# Fitting an antibody to a plant rhodanese domain

The target was a rhodanese domain-containing protein from flowering plants (Mesangiospermae).

Target sequence: MAEASADAVVTIDVYKAKDLIHSGHRYIDVRTTEEFKKGHLDVENIVNIPYMFITPEGRSKNPQFLEQVSSAFSKDDSLVVGCQSGVRSTYATTDLQSAGFIHVSNMGGGYAAWIENGFGVKKPQEEMEQDEL

Starting antibody Fv, numbered sequentially along each chain: VH: EVKLLESGGGLVQPGGSQKLSCAASGFIFSVYDMSWVRQAPGKGLEWIGEISSFGDTVNYTPSLKDKFIISRDNAKNTLYLQMSKVRSEDTALYYCARGGFDDEAYWGQGTTLTVSS VL: DIVMTQAAFSNPVTLGTSASISCRSSKSLELSGGGHELYWYLQKPGQSPQLLIYQLTFRASGVPDRFSSSGSGTDFTLRISRVEAEDVGVYYCAQGIQLWGTFGGGTKLEIK

Co-folded model of the target and the binder:
């Protein structure tokens, strides 16, 4: 492998991602389930499919990632993929493109940038605790 | 603009304790993992550890685990590195960085700790 | 633990030519199912480190396309085409497959 394939991955900012999702693109959160539980984008039909697992032995790729995405979506579907900062989702976008998903974009800056721009999120555990006070 | 400013370095005696701080601005501190890295004079980089955005998970280089404690105060936008029983080999420039190991794209200027008798 | 090995110096290069910097890990950095947790950083003289390459093949934001990285398993190479004066510094490889990172010793790039 002679060069990085960064130019092949379509990375969009959170403003473009918000517009695409609200016009019908589906969002895949590729963060861990633990990260997802602590908060995620407030968008319709959000799906969490981890790209990586974190274990005491280290980091490993979810070997079922492509299968799980293919079970939830067809290769013609329009998708936006994001993680915490946009780094893991670069891998995820590359893998999806190689598997024949032709309408996939990486959300640059990830969940952190979404929050920084004041866009909506859901944090159910924190809201439940506040209400009980 | 992302800004990270380390402080709390200076001269300390062997066996002492020191606490370094990293003041963050220009971004929402509480949604980012944070890291500490050090560089001894004339030497390479040595990763110390990272702390998750909520502060509930901390990972350390195993050989350094008993020497350092990483913490954060999200209300004050501040990352901390507590060190104990310092030795001459702890003399280094200490950097904070935004992100865990795989996302350390923004680094501070560093603060120098000098351990001398 | 994983040891990352680099030569301390590259061969000096002429401006406008290509340079290669090698890195070797004591254990494979390959994720199961493909991809590698290999990173490259540049520390320019008097500056903080900056990320160049993440996950073996992806350039960090703002990094020119004359920087590229390749390799597999335990042997990795950073290639800099058309070397410029601003490329002078120490290049570190690092592994991220464990729960902690490990840097190589750094390779200083020198211009003739």
């Amino acid at each position: 492998m002679a060069e990085a394939s960064a130019d092949a991955v379509v990375t969009i900012d959170v403003y473009k991602a918000k517009d695409l999702i609200h016009s019908g693109h589906r969002y895949i959160d590729v963060r861990t389930t633990e990260e997802f539980k602590k908060g995620h984008l407030d968008v319709e039909n959000i799906v969490n499919i981890p790209y990586m697992f974190i274990t005491p032995e280290g980091r490993s790729k979810n070997p079922q990632f492509l299968e799980q995405v293919s079970s939830a979506f067809s290769k013609d579907d329009s998708l936006v993929v994001g993680c915490q900062s946009g780094v893991r989702s670069t891998y995820a976008t590359t893998d999806l493109q190689s598997a024949g998903f032709i309408h996939v974009s990486n959300m640059g800056g990830g969940y952190a940038a979404w929050i920084e721009n004041g866009f909506g999120v859901k944090k159910p555990q924190e809201e439940m605790e506040q209400d009980e006070l | 603009e992302v800004k990270l400013l380390e402080s709390g370095g200076g001269l300390v005696q062997p066996g002492g304790s020191q606490k370094l701080s990293c003041a963050a601005s220009g971004f929402i501190f509480s949604v980012y993992d944070m890291s500490w890295v050090r560089q001894a004079p004339g030497k390479g980089l040595e990763w110390i550890g990272e702390i998750s955005s909520f502060g509930d998970t901390v990972n350390y280089t195993p050989s350094l685990k008993d020497k350092f404690i990483i913490s954060r105060d999200n209300a004050k936008n501040t990352l901390y590195l507590q060190m104990s029983k310092v030795r001459s080999e702890d003399t280094a420039l200490y950097y904070c960085a935004r992100g865990g190991f795989d996302d350390e794209a923004y680094w501070g200027q560093g603060t120098t700790l000098t351990v001398s008798s | 633990d994983i040891v990352m090995t680099q030569a301390a110096f590259s061969n000096p290069v002429t401006l406008g030519t290509s340079a290669s910097i090698s890195c070797r890990s004591s254990k494979s950095l390959e994720l199961s199912g493909g991809g590698h947790e290999l990173y490259w950083y540049l520390q320019k003289p008097g500056q903080s480190p900056q990320l160049l390459i993440y996950q073996l093949t992806f350039r960090a934001s703002g990094v020119p396309d004359r920087f590229s990285s390749s390799g597999s398993g335990t042997d990795f190479t950073l290639r800099i085409s058309r070397v410029e004066a601003e490329d002078v510094g120490v290049y570190y490889c690092a592994q991220g497959i464990q729960l902690w990172g490990t840097f190589g010793g750094g390779t200083k790039l020198e211009i003739k």

All structures and binding changes described here were computer predictions, not laboratory measurements.

## CDR-H1, CDR-H2 and CDR-L2

The first mutant, heavy-chain Tyr32Arg + light-chain Phe58Arg, was predicted to bind worse than its parent, the starting design. Tyr32 in CDR-H1 had rested against target Ala112 and hydrogen-bonded to target Glu116, while Phe58 in CDR-L2 lay against target Thr90. The mutant could not be placed reliably on the target, so what either arginine did was unknown.

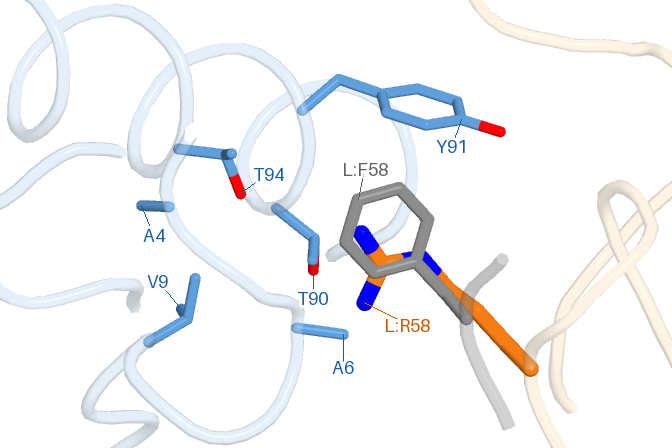
Light-chain Phe58Arg, with the old side chain in gray, the new one in orange and target residues, including Thr90, Tyr91 and Thr94, in blue. Dashes in these pictures mark polar contacts in a single prediction; only those that persist from model to model count as bonds in the text.

Heavy-chain Tyr32Pro + light-chain Arg59Tyr was also predicted to be harmful. Proline cannot supply the tyrosine's hydrogen bond to target Glu116, and the CDR-L2 mutation removed the charge behind a salt bridge to target Asp7. Either loss could have mattered.

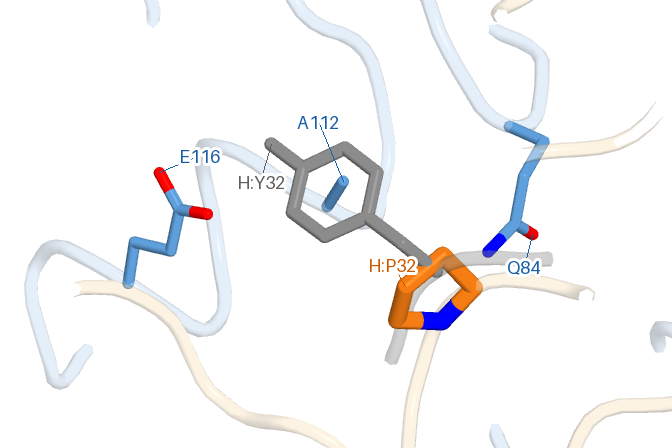
Heavy-chain Tyr32Pro with target Gln84, Ala112 and Glu116.

For heavy-chain Asp56Asn + light-chain Tyr39Arg + light-chain Phe58Ser, the prediction was again worse binding. Asp56 in CDR-H2 had formed a salt bridge with target Lys38, which a neutral amide cannot do. Serine removed the ring beside target Thr90, while Tyr39 in CDR-L1 had made no consistent contact. No dependable complex emerged, and the starting design remained the parent.

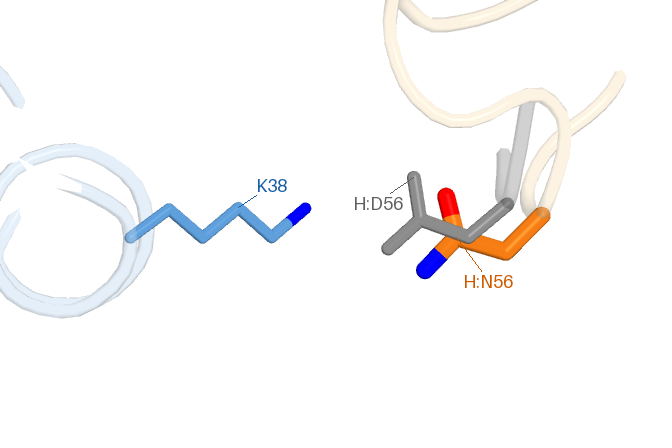
Heavy-chain Asp56Asn near target Lys38, with the mutant superimposed on the parent's pose.

## Around target Tyr91 and Glu116

Light-chain Gly35Lys, in CDR-L1, was predicted to bind better and became the parent. The glycine had only grazed target Tyr91. Lysine lay against that ring and formed a salt bridge with target Asp95, one helical turn along. Its hydrocarbon stem and charged tip probably suited this pairing of an aromatic residue and an acid. Nearby, light-chain Leu31 and Ser32 gained contact with target Lys61.

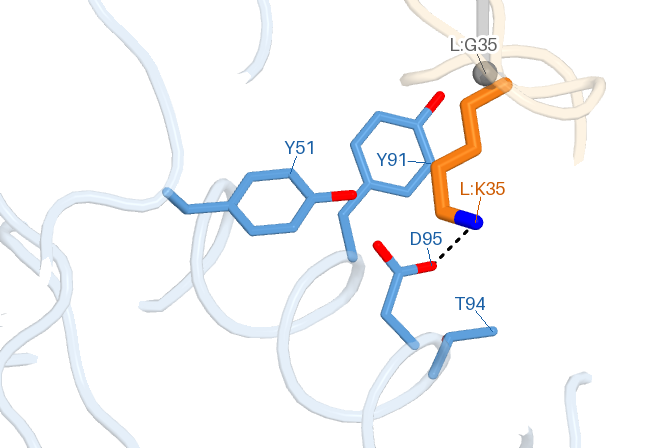
Light-chain Gly35Lys with target Tyr51, Tyr91, Thr94 and Asp95.

Heavy-chain Ile28Asn was predicted to be very harmful. This CDR-H1 isoleucine had packed against target Ile115 and Glu116, with a backbone hydrogen bond to the latter. The mutant had no trustworthy binding geometry. Since asparagine can make the same backbone bond, the likelier problem was replacing a branched, nonpolar side chain with a polar amide.

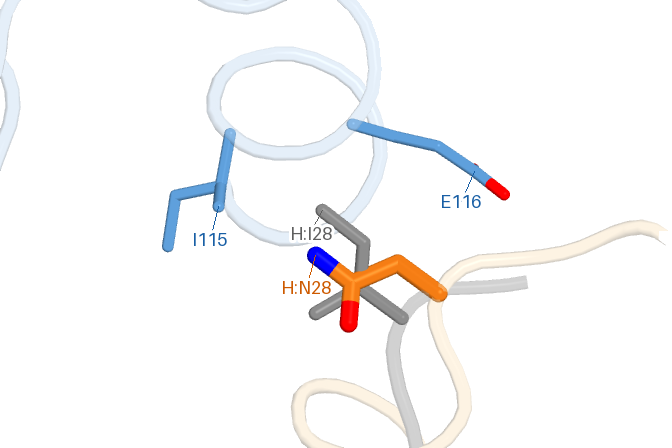
Heavy-chain Ile28Asn beside target Ile115 and Glu116.

Heavy-chain Arg98His + light-chain Ser32Arg was predicted to bind far worse. Arg98 in CDR-H3 had only brushed target Glu116, and Ser32 had touched target Lys61. An arginine beside that lysine might have been repelled, but the modelled complex was too uncertain to show it.

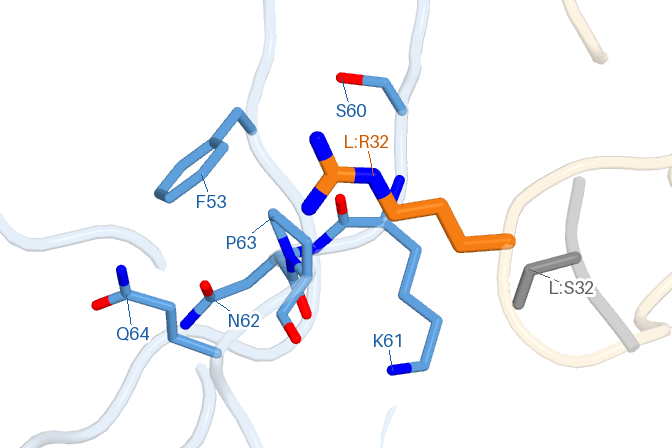
Light-chain Ser32Arg overlaid on the parent's pose, near target Ser60, Lys61 and Asn62.

Heavy-chain Ile28Met + heavy-chain Tyr32Asn likewise brought much worse predicted binding. Both original residues had gripped the target helix around Glu116. Flexible methionine and short asparagine plausibly failed to replace their shapes, although no reliable structure was available to confirm this.

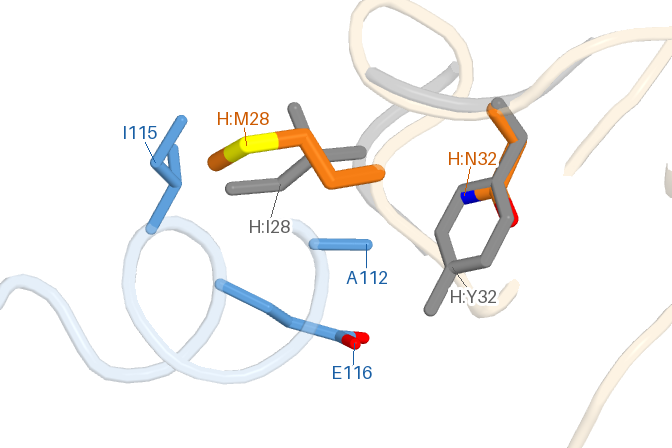
Heavy-chain Ile28Met + heavy-chain Tyr32Asn with target Ala112, Ile115 and Glu116.

## Target Lys38 and the surface facing the light chain

Heavy-chain Phe54Leu + light-chain Thr57Val + light-chain Phe58Tyr was predicted to be harmless but no improvement, so it was not kept. In CDR-H2, leucine gave up most of the ring's contact with target Lys38. In CDR-L2, Val57 just reached target Ala6, while Tyr58 kept target Thr90 and Tyr91 and added Ala6. Light-chain Gln55 lost its backbone hydrogen bond to target Tyr91. The gains and losses may have cancelled.

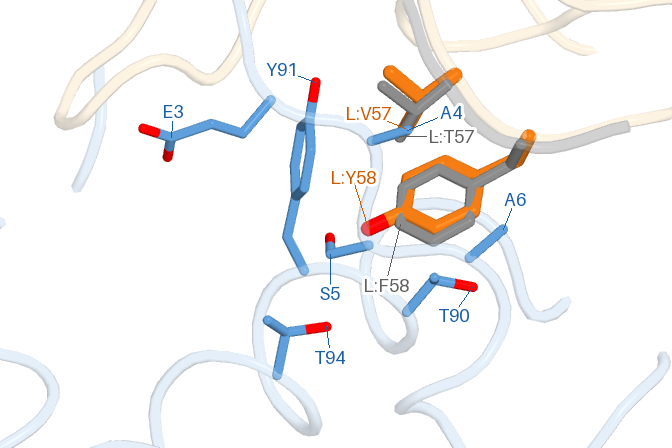
Light-chain Phe58Tyr + light-chain Thr57Val near target Ala6, Thr90 and Tyr91.

Heavy-chain Val31Ile + light-chain Phe58Trp + light-chain Ile97Val was predicted to bind much worse. Val31 in CDR-H1 had nestled against target Ala112 and Ile115, Phe58 had covered target Thr90 and Tyr91, and Ile97 in CDR-L3 had shared a backbone hydrogen bond with target Arg59. Extra bulk at the first two sites may have crowded the helices, but the mutant's placement was unresolved.

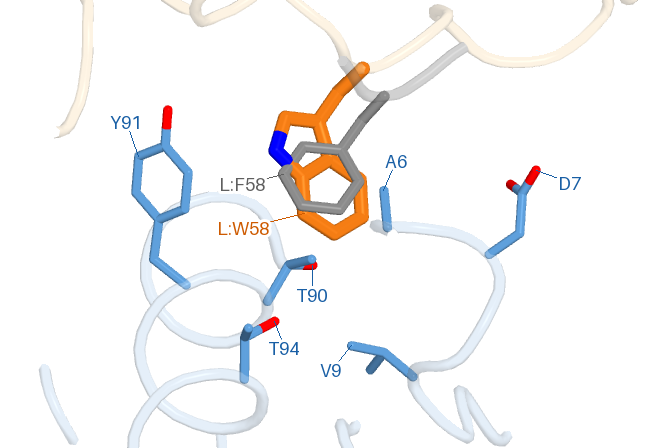
Light-chain Phe58Trp among target Ala6, Val9, Thr90 and Tyr91.

With heavy-chain Phe54Leu + heavy-chain Asp56Ser + light-chain Phe58Ile, the predicted harm was also large, and no convincing complex formed. Leu54 had been tolerated earlier, so suspicion fell on losing Asp56's salt bridge to target Lys38, losing the ring against target Thr90 and Tyr91, or the combination.

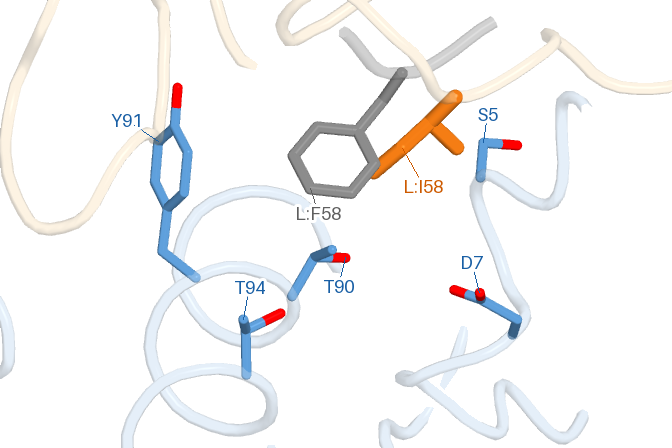
Light-chain Phe58Ile with target Thr90, Tyr91 and Thr94.

Heavy-chain Phe54Met + light-chain Leu31Glu was predicted to be strongly harmful. Methionine replaced the ring beside target Lys38, and Leu31 in CDR-L1 had been tucked among target Met52, Ser60, Lys61 and Tyr91. The new contacts could not be established, but stripping water from a charged glutamate to fit that niche would probably be costly.

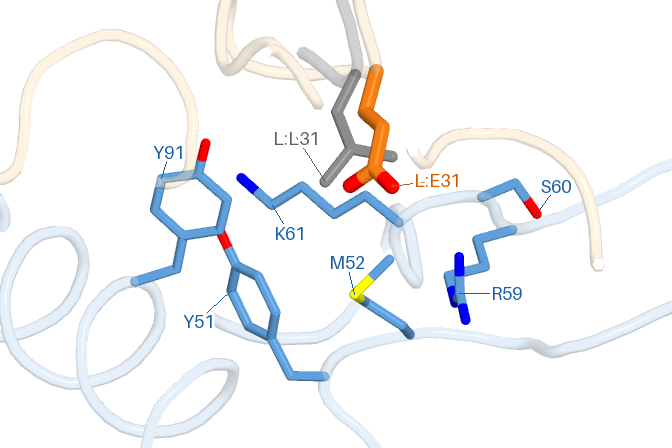
Light-chain Leu31Glu among target Met52, Ser60, Lys61 and Tyr91.

The light-chain framework mutation Tyr54Leu left predicted binding about the same and was not carried forward. Leucine leaned on target Val87 as tyrosine had, suggesting that this contact needed nonpolar surface more than a ring. Light-chain Leu31 and Ser32 lost their packing against target Lys61 at no evident cost.

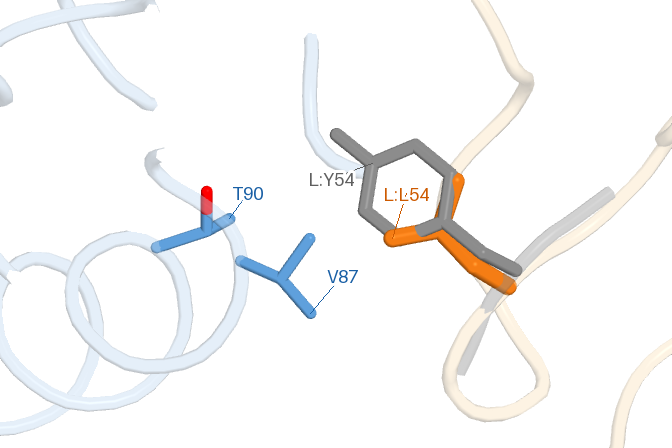
Light-chain Tyr54Leu beside target Val87 and Thr90.

Heavy-chain Phe54Asp + light-chain Ile97Leu was predicted to be helpful, and both mutations joined light-chain Lys35 in the parent. Where phenylalanine had merely rested against target Lys38, aspartate formed a salt bridge. Leu97 preserved the backbone hydrogen bond with target Arg59. The new charge pair was the more visible change, though neither mutation was tested alone.

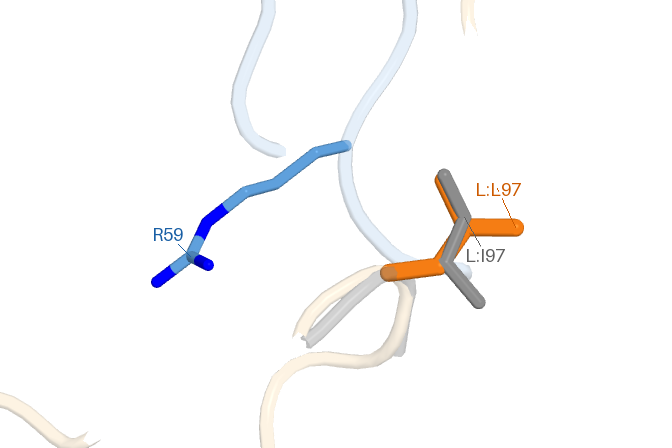
Light-chain Ile97Leu with target Arg59.

## The target helix from Val87 to Asp95 and its surroundings

Heavy-chain Val31Tyr + heavy-chain Asp102Ser + light-chain Tyr54Leu was predicted to bind far worse than this new parent. Leu54 had been harmless beside target Val87 before, and Asp102 in CDR-H3 had only skimmed target Arg59 and Val87. A bulky tyrosine against target Ala112 and Ile115 was therefore a plausible cause, unconfirmed for lack of a reliable structure.

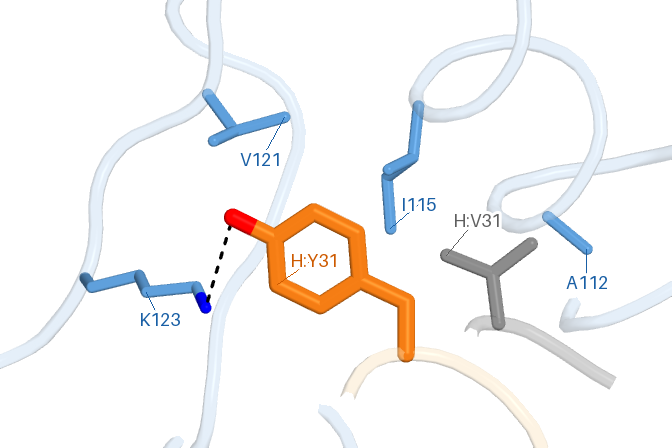
Heavy-chain Val31Tyr with target Ala112, Ile115, Val121 and Lys123.

Heavy-chain Ser53Tyr + light-chain Gln55Asp was predicted to be very harmful too, leaving the binding arrangement uncertain. Ser53 in CDR-H2 had no lasting target contact, whereas Gln55 in CDR-L2 had lain across target Val87 and Tyr91. A shorter, charged aspartate may have suited that largely nonpolar patch poorly, or the tyrosine may have disturbed its own loop.

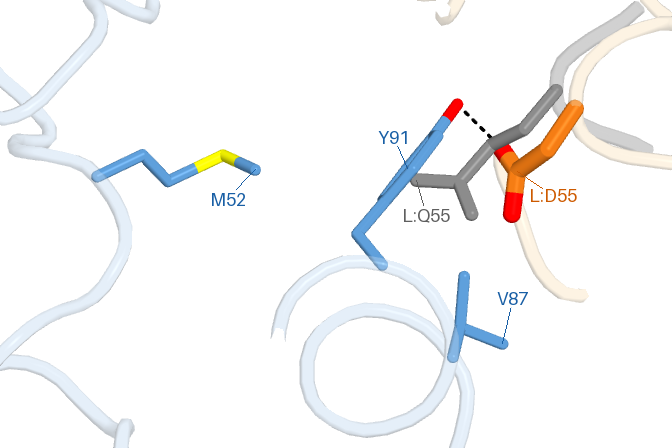
Light-chain Gln55Asp near target Met52, Val87 and Tyr91.

Heavy-chain Ile28Thr + light-chain Thr57Ile + light-chain Phe58Arg was predicted to bind better, and all three mutations were kept. Thr28, branched near the backbone like isoleucine, retained the packing and backbone hydrogen bond with target Glu116. Ile57 reached target Glu3 and Ala6, where threonine had made no stable contact. Arg58 gave up target Tyr91 but lay against Ala6 and Thr90 and hydrogen-bonded to Thr94. Light-chain Glu37 also gained packing and a hydrogen bond with target Tyr91, and light-chain Gln55 bonded to the backbone of target Val87.

The credit could not be divided among the three. Still, Phe58Arg had also appeared in the first mutant, suggesting that the trouble there came from heavy-chain Tyr32Arg or from the different background.

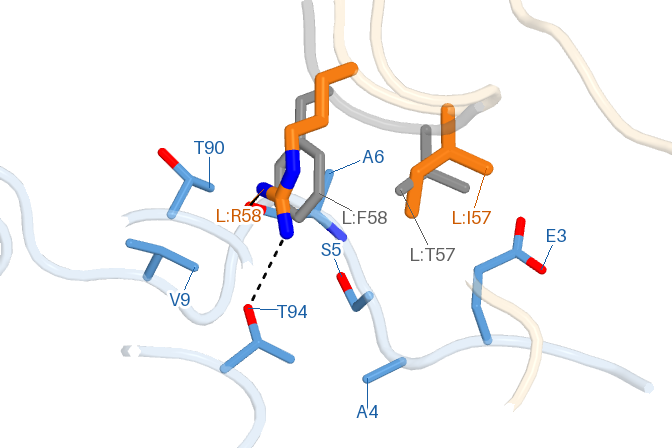
Light-chain Phe58Arg + light-chain Thr57Ile with target Glu3, Ala6, Thr90 and Thr94.

For heavy-chain Asp54Asn + light-chain Ser32Thr, much worse binding was predicted. Asn54 lost the salt bridge and scarcely reached target Lys38, while Thr32 met target Lys61 as serine had. Light-chain Glu37 also stopped packing against target Tyr91. The missing charge was the simplest explanation, although a role for the threonine could not be excluded.

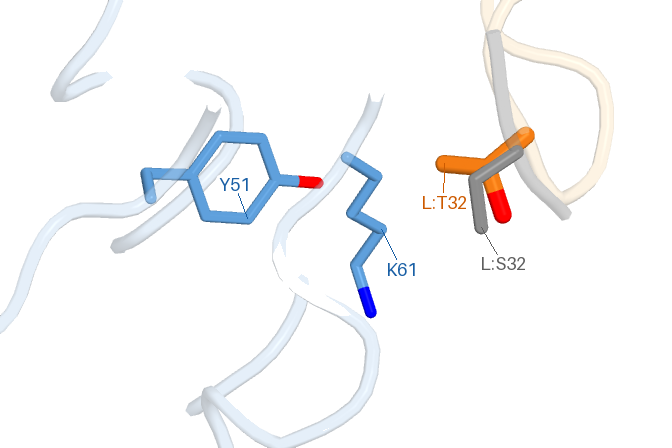
Light-chain Ser32Thr beside target Tyr51 and Lys61.

## The whole interface

The best design carried heavy-chain Ile28Thr + Phe54Asp and light-chain Gly35Lys + Thr57Ile + Phe58Arg + Ile97Leu. It was predicted to bind far better than the starting antibody, with a confidently modelled interface.

Final sequence: VH: EVKLLESGGGLVQPGGSQKLSCAASGFTFSVYDMSWVRQAPGKGLEWIGEISSDGDTVNYTPSLKDKFIISRDNAKNTLYLQMSKVRSEDTALYYCARGGFDDEAYWGQGTTLTVSS VL: DIVMTQAAFSNPVTLGTSASISCRSSKSLELSGGKHELYWYLQKPGQSPQLLIYQLIRRASGVPDRFSSSGSGTDFTLRISRVEAEDVGVYYCAQGLQLWGTFGGGTKLEIK

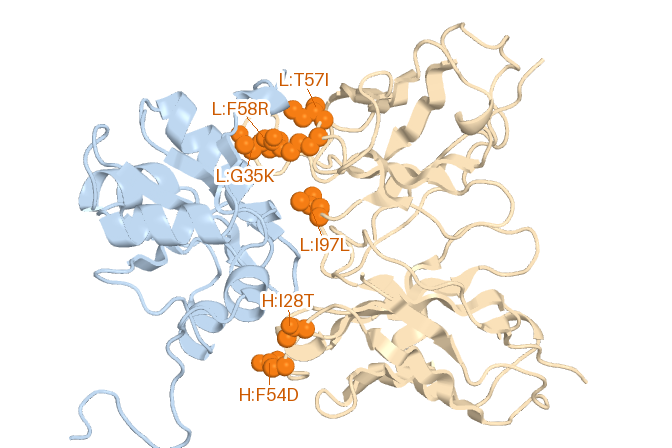
The final complex, with the target in pale blue, the antibody in pale orange and side chains that differ from the start as orange spheres.

On the light chain, the predictions favored side chains that combined packing with polar bonds along the target's Val87 to Asp95 helix. Lys35, spanning target Tyr91 and Asp95, was the only mutation predicted to help on its own. Leu31 and Gln55 also lay against target Tyr91, and either tyrosine or leucine at position 54 covered target Val87. Nonpolar Ile57 and long, hydrogen-bonding Arg58 were favored as part of a group, while position 97 bonded through its backbone as either isoleucine or leucine.

On the heavy chain, the predictions favored acids at positions 54 and 56 facing target Lys38. Against the target's Ala112 to Glu116 helix, they favored branched isoleucine or threonine at 28, compact valine at 31 and tyrosine at 32.

The clearest mutation to avoid was heavy-chain Ile28Asn. With less certainty, because the mutations came in combinations, the predictions also argued against enlarging heavy-chain Val31, replacing heavy-chain Tyr32, neutralizing the acids facing target Lys38, or placing acids at light-chain positions 31 and 55.